# Sequence Changes in a Minibinder Against a DUF4019 Domain-Containing Protein

The target is a DUF4019 domain-containing protein from Gammaproteobacteria, and the binder is a 90-residue minibinder.

Target sequence: MSHAKTWLQVVDAGNYSESWEKAAPFFQSQLSQANWDAALTKARSPLGALVSRIKLSSKAYSSLPGVDDGEYLIIQFQTDFKNKKNVTETLTLSKTEETWLPIGYFIR

Starting binder sequence: MKKEMKKILKEAVKVAEIPDEDVEEAFELIIENPPSYKFVLQNIYAFALRSLENKLKRIKGLGEGLEEEREKLKKIFNEKLGELEELLKQ

Modelled complex:
Amino acid sequence: MSHAKTWLQVVDAGNYSESWEKAAPFFQSQLSQANWDAALTKARSPLGALVSRIKLSSKAYSSLPGVDDGEYLIIQFQTDFKNKKNVTETLTLSKTEETWLPIGYFIR
Amino acid sequence: MKKEMKKILKEAVKVAEIPDEDVEEAFELIIENPPSYKFVLQNIYAFALRSLENKLKRIKGLGEGLEEEREKLKKIFNEKLGELEELLKQ
Repeated sequence: MSHAKTWLQVVDAGNYSESWEKAAPFFQSQLSQANWDAALTKARSPLGALVSRIKLSSKAYSSLPGVDDGEYLIIQFQTDFKNKKNVTETLTLSKTEETWLPIGYFIR
Repeated sequence: MKKEMKKILKEAVKVAEIPDEDVEEAFELIIENPPSYKFVLQNIYAFALRSLENKLKRIKGLGEGLEEEREKLKKIFNEKLGELEELLKQ
């Protein structure tokens, strides 16, 4: 949980290039730092400042499509931003070298 | 190829009950960075899986149907991954 919170704080501060640097190798292999920065700017800029974030669920998995078997965690949040309420954030983490690093982040 | 890729993405977002406008975002990301197709589908899958499991917990309270529904969802997304891989070979 603390790894997820720390990474999201980087995103909330607008430090999108840094969030790429702090993601898992899978994440970095799929997207360039520049493409991630651009995508996240487009997704987060219209939303405005974070108002509240509440964890909805957290569950572990050993198998997900598109990745090797391993240790994964999918966490969902109900998040309110200044300009949009009831947003669902879905964060997927993999356990890499005893630490949990993001392999995916989806806002709906 | 453009048309077929969008069709595959549209099917994935439909299964996940996400708006069709996300298809264009996903398509543009893959075109600009073709290796990202796994990232794109994995993101949609993670959303779909958690949404499905949250719904089933509210309705049933039992785990039996959950495993079957999870396996169906995983199978659908593995098929979409395979279809995208074939298109991107060309």

Everything that follows, structures and outcomes alike, was computed rather than measured: the effect of each sequence change was inferred from how a structure prediction model judged the interface.

1. We began on binder helix 3 with the edit F47→Y. Predicted binding call: unchanged relative to the parent sequence, so the edit was not carried forward. F47 had packed against the target's T88, F106 and R108. Y47 kept F106 and R108 and added a hydrogen bond to R108, but lost T88. Elsewhere, binder P19 lost R108 and binder N33 lost its bond to the backbone of the target's Q30. Perhaps the gain and the losses offset each other.

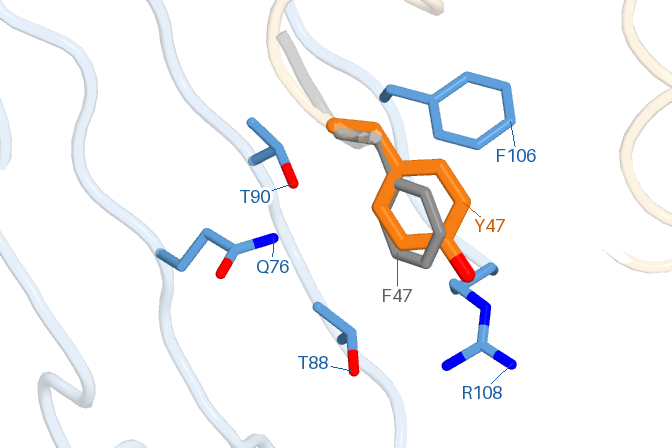
Close-up of F47→Y, with the old side chain in gray, the new one in orange and the target's Q76, T88, T90, F106 and R108 in blue. Here and below, any dashes link polar atoms that lie close in one sampled model; only those that persist from model to model count as bonds in the text.

2. Next came I18→E, in the loop before binder helix 2. With it in place, the binder was predicted to underperform the parent sequence, and the edit was dropped. I18 had packed on the target's F106; E18 made no steady contact. Binder D20 picked up a salt bridge with the target's R108, but binder E53 lost its salt bridge with K59, and two other contacts went too. A likely reason is that a charged side chain is a poor substitute for a greasy one beside an aromatic ring.

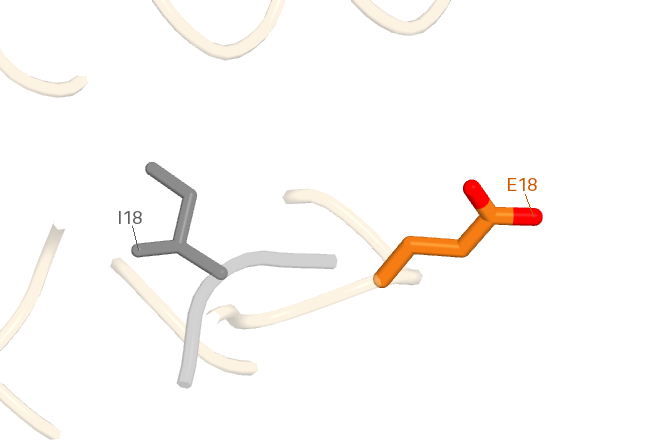
Close-up of I18→E, with the old binder laid onto the new pose; no target residue is close enough to be drawn.

3. The third trial moved to binder helix 4, with L81→I. This variant was a keeper, predicted to bind the target better, and it became the new parent sequence. Both side chains packed on the target's P65, so that contact does not separate them. What changed was nearby: binder R70 now packed on the target's Y61, and the side chain of binder N78 bonded to the backbone of G66. The branched isoleucine may simply have let its neighbors settle better, though that is only an inference.

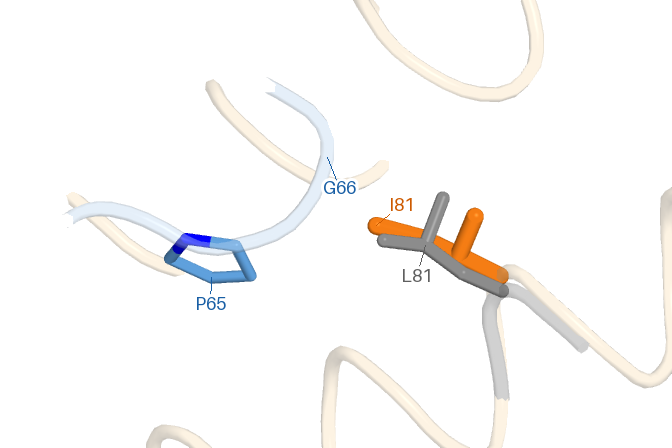
Close-up of L81→I beside the target's P65 and G66.

4. Back on helix 3, the edit was Y45→R. Introduced into the parent sequence, it produced a large predicted loss in binding, and it was dropped. Y45 had packed on the target's P65. For R45, the model gave no placement it could stand behind, so there are no new contacts to read. The plain inference is that this nonpolar patch wants an aromatic ring, and a long charged side chain does not replace it.

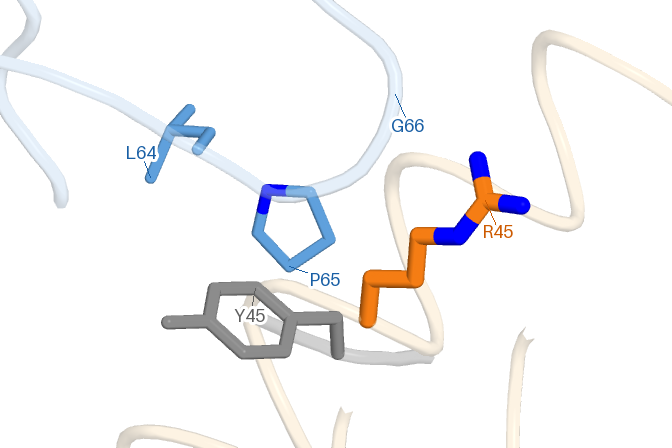
Close-up of Y45→R near the target's L64, P65 and G66.

5. The edit here was E53→D, which keeps the negative charge but shortens the side chain. It was predicted to leave binding unchanged, and the parent sequence stood. E53 had made a salt bridge with the target's K59 and a hydrogen bond to Y61, and D53 held neither steadily. Binder I18 and P19 also lost their contacts with F106 and R108. It is a useful surprise: on paper the salt bridge looked valuable, yet the prediction barely registered its loss. The contacts do not tell us why.

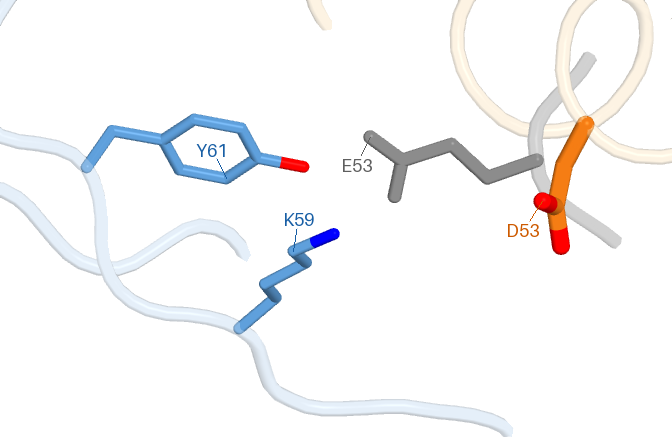
Close-up of E53→D near the target's K59 and Y61.

6. Trial six turned to the loop leading into binder helix 3, with P35→K. Predicted binding call: improved relative to the parent sequence, so K35 was carried forward alongside I81. Neither residue did much directly. P35 had grazed the target's S29 and Q30, and K35 only grazed Q30. Binder K38 gained packing on G66, while I18 and P19 again lost F106 and R108. The contacts do not account for the gain, but a charged side chain may be more at home than proline in a spot this exposed.

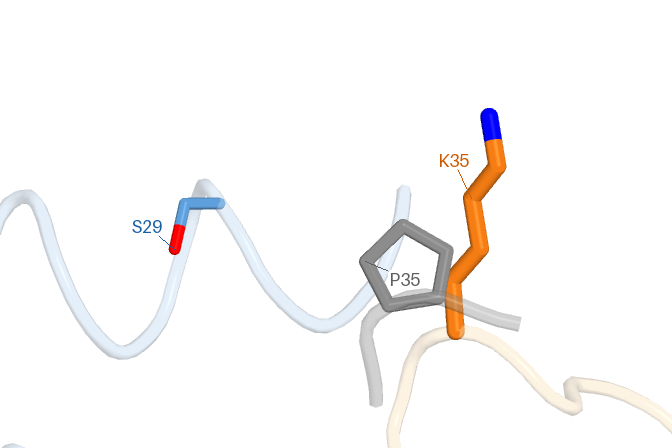
Close-up of P35→K near the target's S29.

7. We returned to position 45 with Y45→F, which keeps the ring and removes only the hydroxyl. With this edit, the binder was expected to underperform the parent sequence, and Y45 stayed. F45 still packed on the target's L64 and P65. Binder I18 and P19 even regained contacts with F106 and R108, while K74 lost its packing on S63. So the ring alone was not enough. The hydroxyl seems to matter here, perhaps because this edge of the interface is partly polar, although no direct hydrogen bond from it was listed.

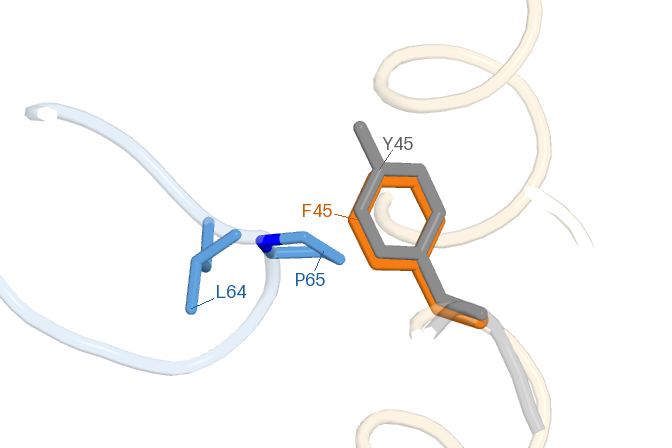
Close-up of Y45→F against the target's L64 and P65.

8. On binder helix 4, the edit was E71→S. The variant showed no gain and no loss in predicted binding, so the parent sequence was kept. E71 had only grazed the target's S63, and S71 made no steady contact at all. Binder K38 lost its packing on G66. With so little contact to begin with, there was probably little for the swap to disturb.

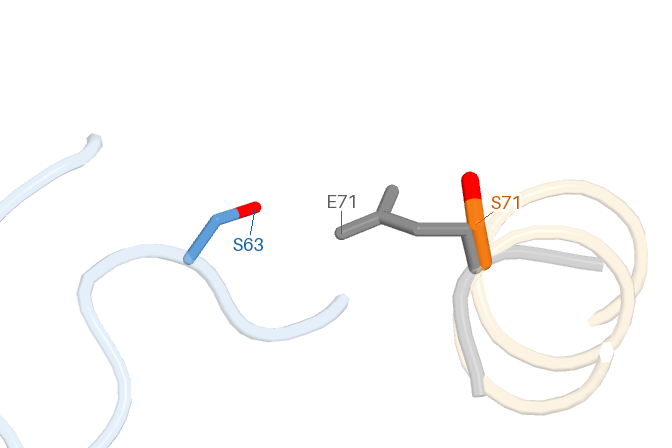
Close-up of E71→S near the target's S63.

9. Position 35 came up again, now as K35→F. Introduced into the parent sequence, it produced a predicted loss in binding, and K35 stayed. On contacts alone you might have guessed otherwise. The backbone of F35 hydrogen-bonded to the target's Q30, I18 and P19 regained F106 and R108, and binder R50 bonded to S57. Against that, binder D22 lost its contact with R108. One reading is that a large greasy side chain is a poor fit for an exposed loop position that lysine tolerates well.

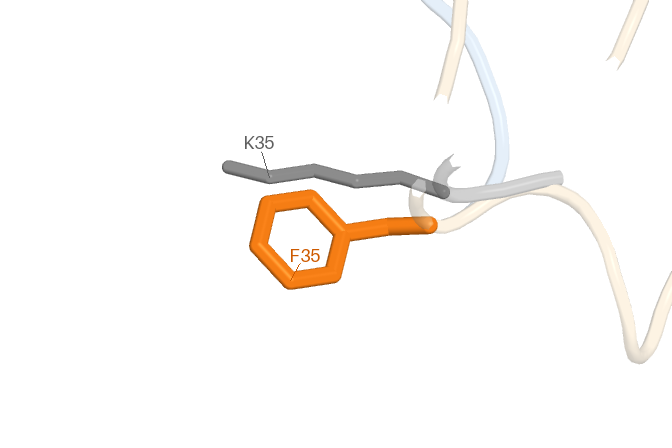
Close-up of K35→F; no target residue is close enough to be drawn.

10. Then F47→Y was tried again, this time in a parent sequence carrying I81 and K35. Here the edit was predicted to strengthen binding, and Y47 was carried forward. The local change was the same as before: T88 was lost, F106 and R108 were kept, and a hydrogen bond to R108 was gained. This time, though, no contacts were lost elsewhere, which may be why the benefit showed. The lesson is that an edit's predicted value can depend on the sequence around it.

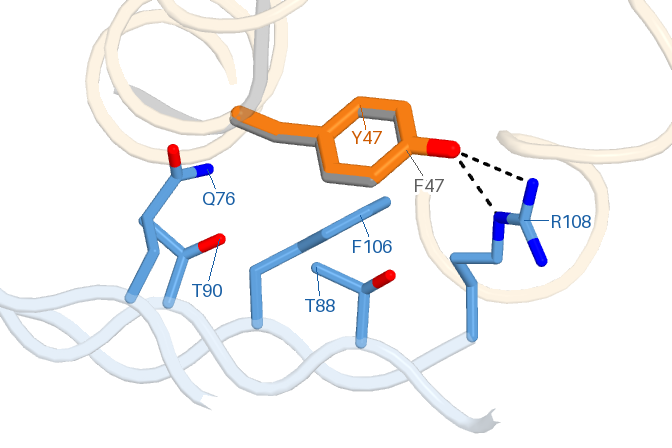
Close-up of F47→Y in the updated binder, with the target's Q76, T88, T90, F106 and R108.

11. At the end of binder helix 2, the edit was E32→K, a full reversal of charge. Predicted binding call: weakened relative to the parent sequence, so E32 stayed. E32 had touched nothing steadily, and K32 only grazed the target's N35. Binder E53 gained a hydrogen bond to Y61, but D22 lost R108 and K38 lost Q30. The swapped charge may have disturbed its surroundings, but the contacts do not settle it.

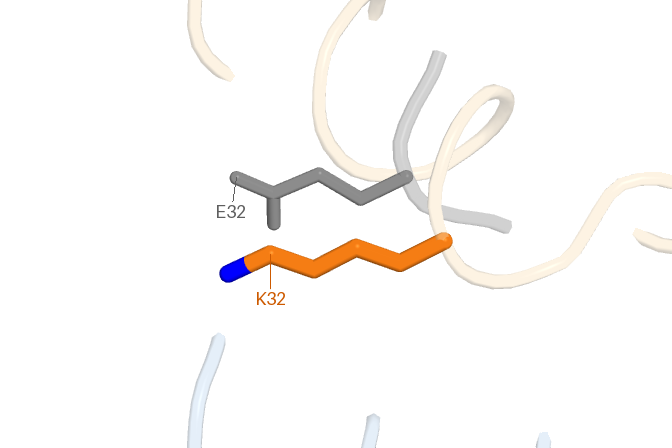
Close-up of E32→K; no target residue is close enough to be drawn.

12. Back to helix 3 for R50→K. With it in place, the binder was predicted to match the parent sequence, and R50 was kept. R50 had brushed the target's L56 and Q76, while K50 packed on Q76 more firmly. Both side chains are long and positively charged, which fits a result this flat.

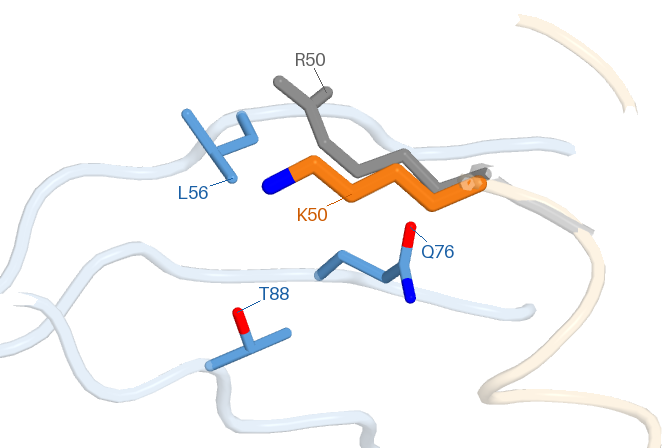
Close-up of R50→K near the target's L56, Q76 and T88.

13. The edit in this trial was N43→K, in the middle of the helix 3 face. The variant was a clear drop, predicted to bind the target far worse. The side chain of N43 had bonded to the backbone of the target's Y105 and packed on F106. K43 kept F106 but lost that hydrogen bond, and binder F39 lost its packing on W36. New contacts from I18, P19 and K35 did not make up for it. The likely reason is that the longer, charged lysine could not stand in for the compact amide of asparagine.

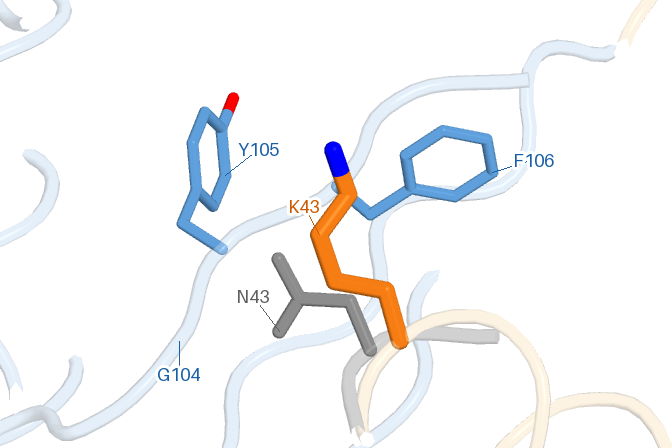
Close-up of N43→K near the target's G104, Y105 and F106.

14. Position 50 returned with R50→M. Introduced into the parent sequence, it produced a predicted loss in binding, and R50 remained. Yet M50 packed on the target's S57, S58, K59, I74 and Q76, far more than R50 had touched, and binder V23 and N54 gained contacts as well. More contact did not mean a better prediction. Since lysine had been tolerated here, the missing positive charge is a reasonable suspect.

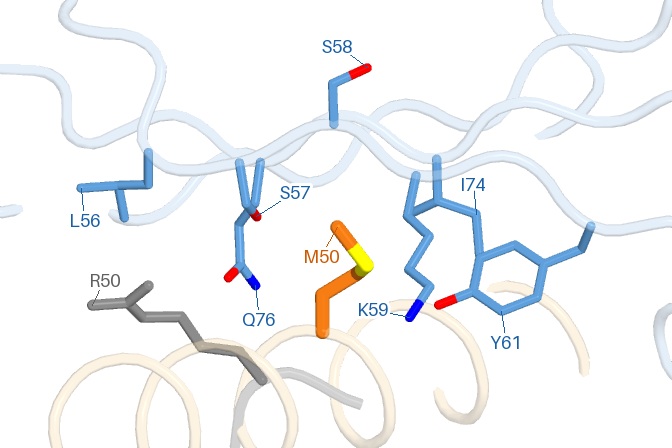
Close-up of R50→M among the target's L56, S57, S58, K59, Y61, I74 and Q76.

15. Next door, the edit was L49→M. It was predicted to leave binding unchanged, and L49 was kept. Both side chains packed on the target's Y61. The backbone of binder Y47 gained a hydrogen bond to Q76, and K38 lost G66. Leucine and methionine are similar in size and both nonpolar, so an even result is easy to accept.

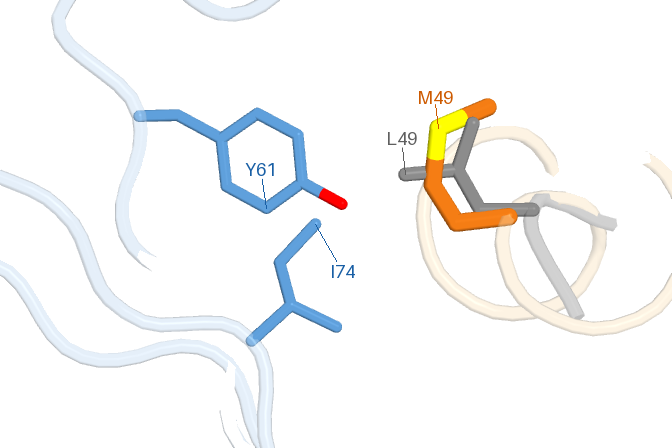
Close-up of L49→M near the target's Y61 and I74.

16. Position 47 was opened once more, with Y47→S. Predicted binding call: unchanged relative to the parent sequence, so Y47 stayed. Small as it is, S47 still packed on the target's F106 and hydrogen-bonded to R108, and its backbone bonded to Q76 and R108. Binder I18, E25 and I44 gained contacts, while K38 lost Q30. Serine and tyrosine share a hydroxyl, which may be what counts beside R108.

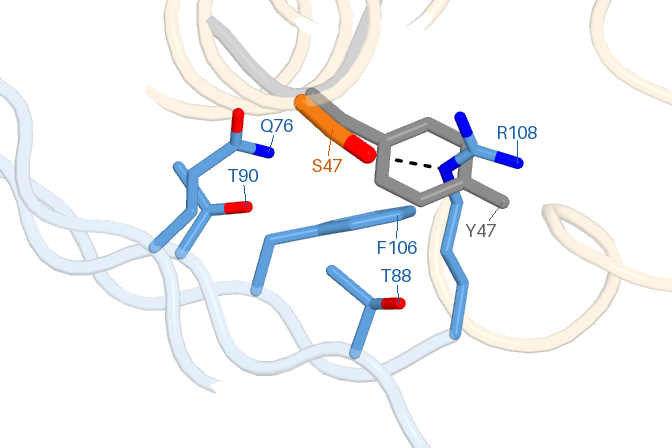
Close-up of Y47→S near the target's Q76, T88, T90, F106 and R108.

17. On binder helix 4, the edit was K74→Y. With it, the binder was predicted to underperform the parent sequence, and K74 was kept. Y74 still packed on the target's S63, L64 and P65, but the hydrogen bond K74 had made to S63 was gone, and binder K38 lost Q30. Losing that polar contact is the simplest explanation: the added ring did not pay for it.

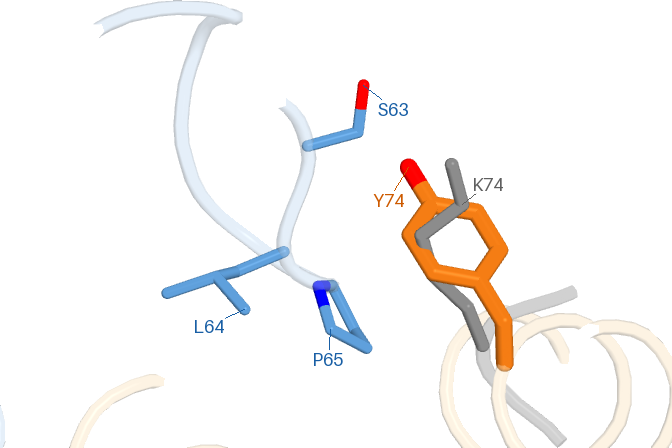
Close-up of K74→Y near the target's S63, L64 and P65.

That leaves the parent sequence from trial ten as the overall best. It carries P35→K, F47→Y and L81→I, and it was predicted to bind far better than the starting design.

Final binder sequence: MKKEMKKILKEAVKVAEIPDEDVEEAFELIIENPKSYKFVLQNIYAYALRSLENKLKRIKGLGEGLEEEREKLKKIFNEKIGELEELLKQ

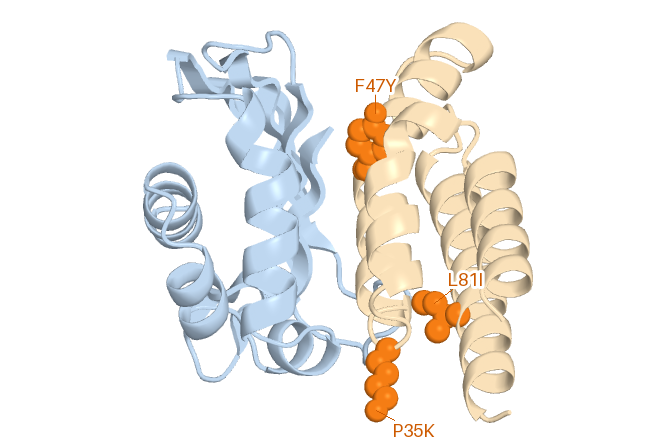
The whole final complex, with the target in pale blue, the binder in pale orange, and the side chains at the edited positions 35, 47 and 81 as orange spheres.

So what does this target want from a binder? The predictions favor a helix 3 that carries most of the interface. At position 45 they favor tyrosine, ring and hydroxyl together, against the target's L64 and P65. At 43 they favor asparagine, whose side chain reaches the backbone of Y105. At 47 a hydroxyl near R108 looks useful, though its benefit depended on the rest of the sequence, and serine did as well as tyrosine. Position 49 accepts leucine or methionine against Y61, and position 50 prefers a positive charge to a greasy side chain. F39, never edited, sits in the modelled pocket around F27, L31 and W36, and is best left alone until tested.

On helix 4, the predictions favor isoleucine at 81 against P65 and lysine at 74 near S63. In the loops, they favor lysine at 35 and a nonpolar residue over glutamate at 18, even though I18's own contact came and went.

What to avoid: charge at 45, lysine at 43, a greasy side chain at 35 or 50, and reversed charge at 32, where the reason remains open. And do not judge an edit by how much it touches. Methionine at 50 gained contacts and was still predicted to be worse, while aspartate at 53 lost a salt bridge at no predicted cost.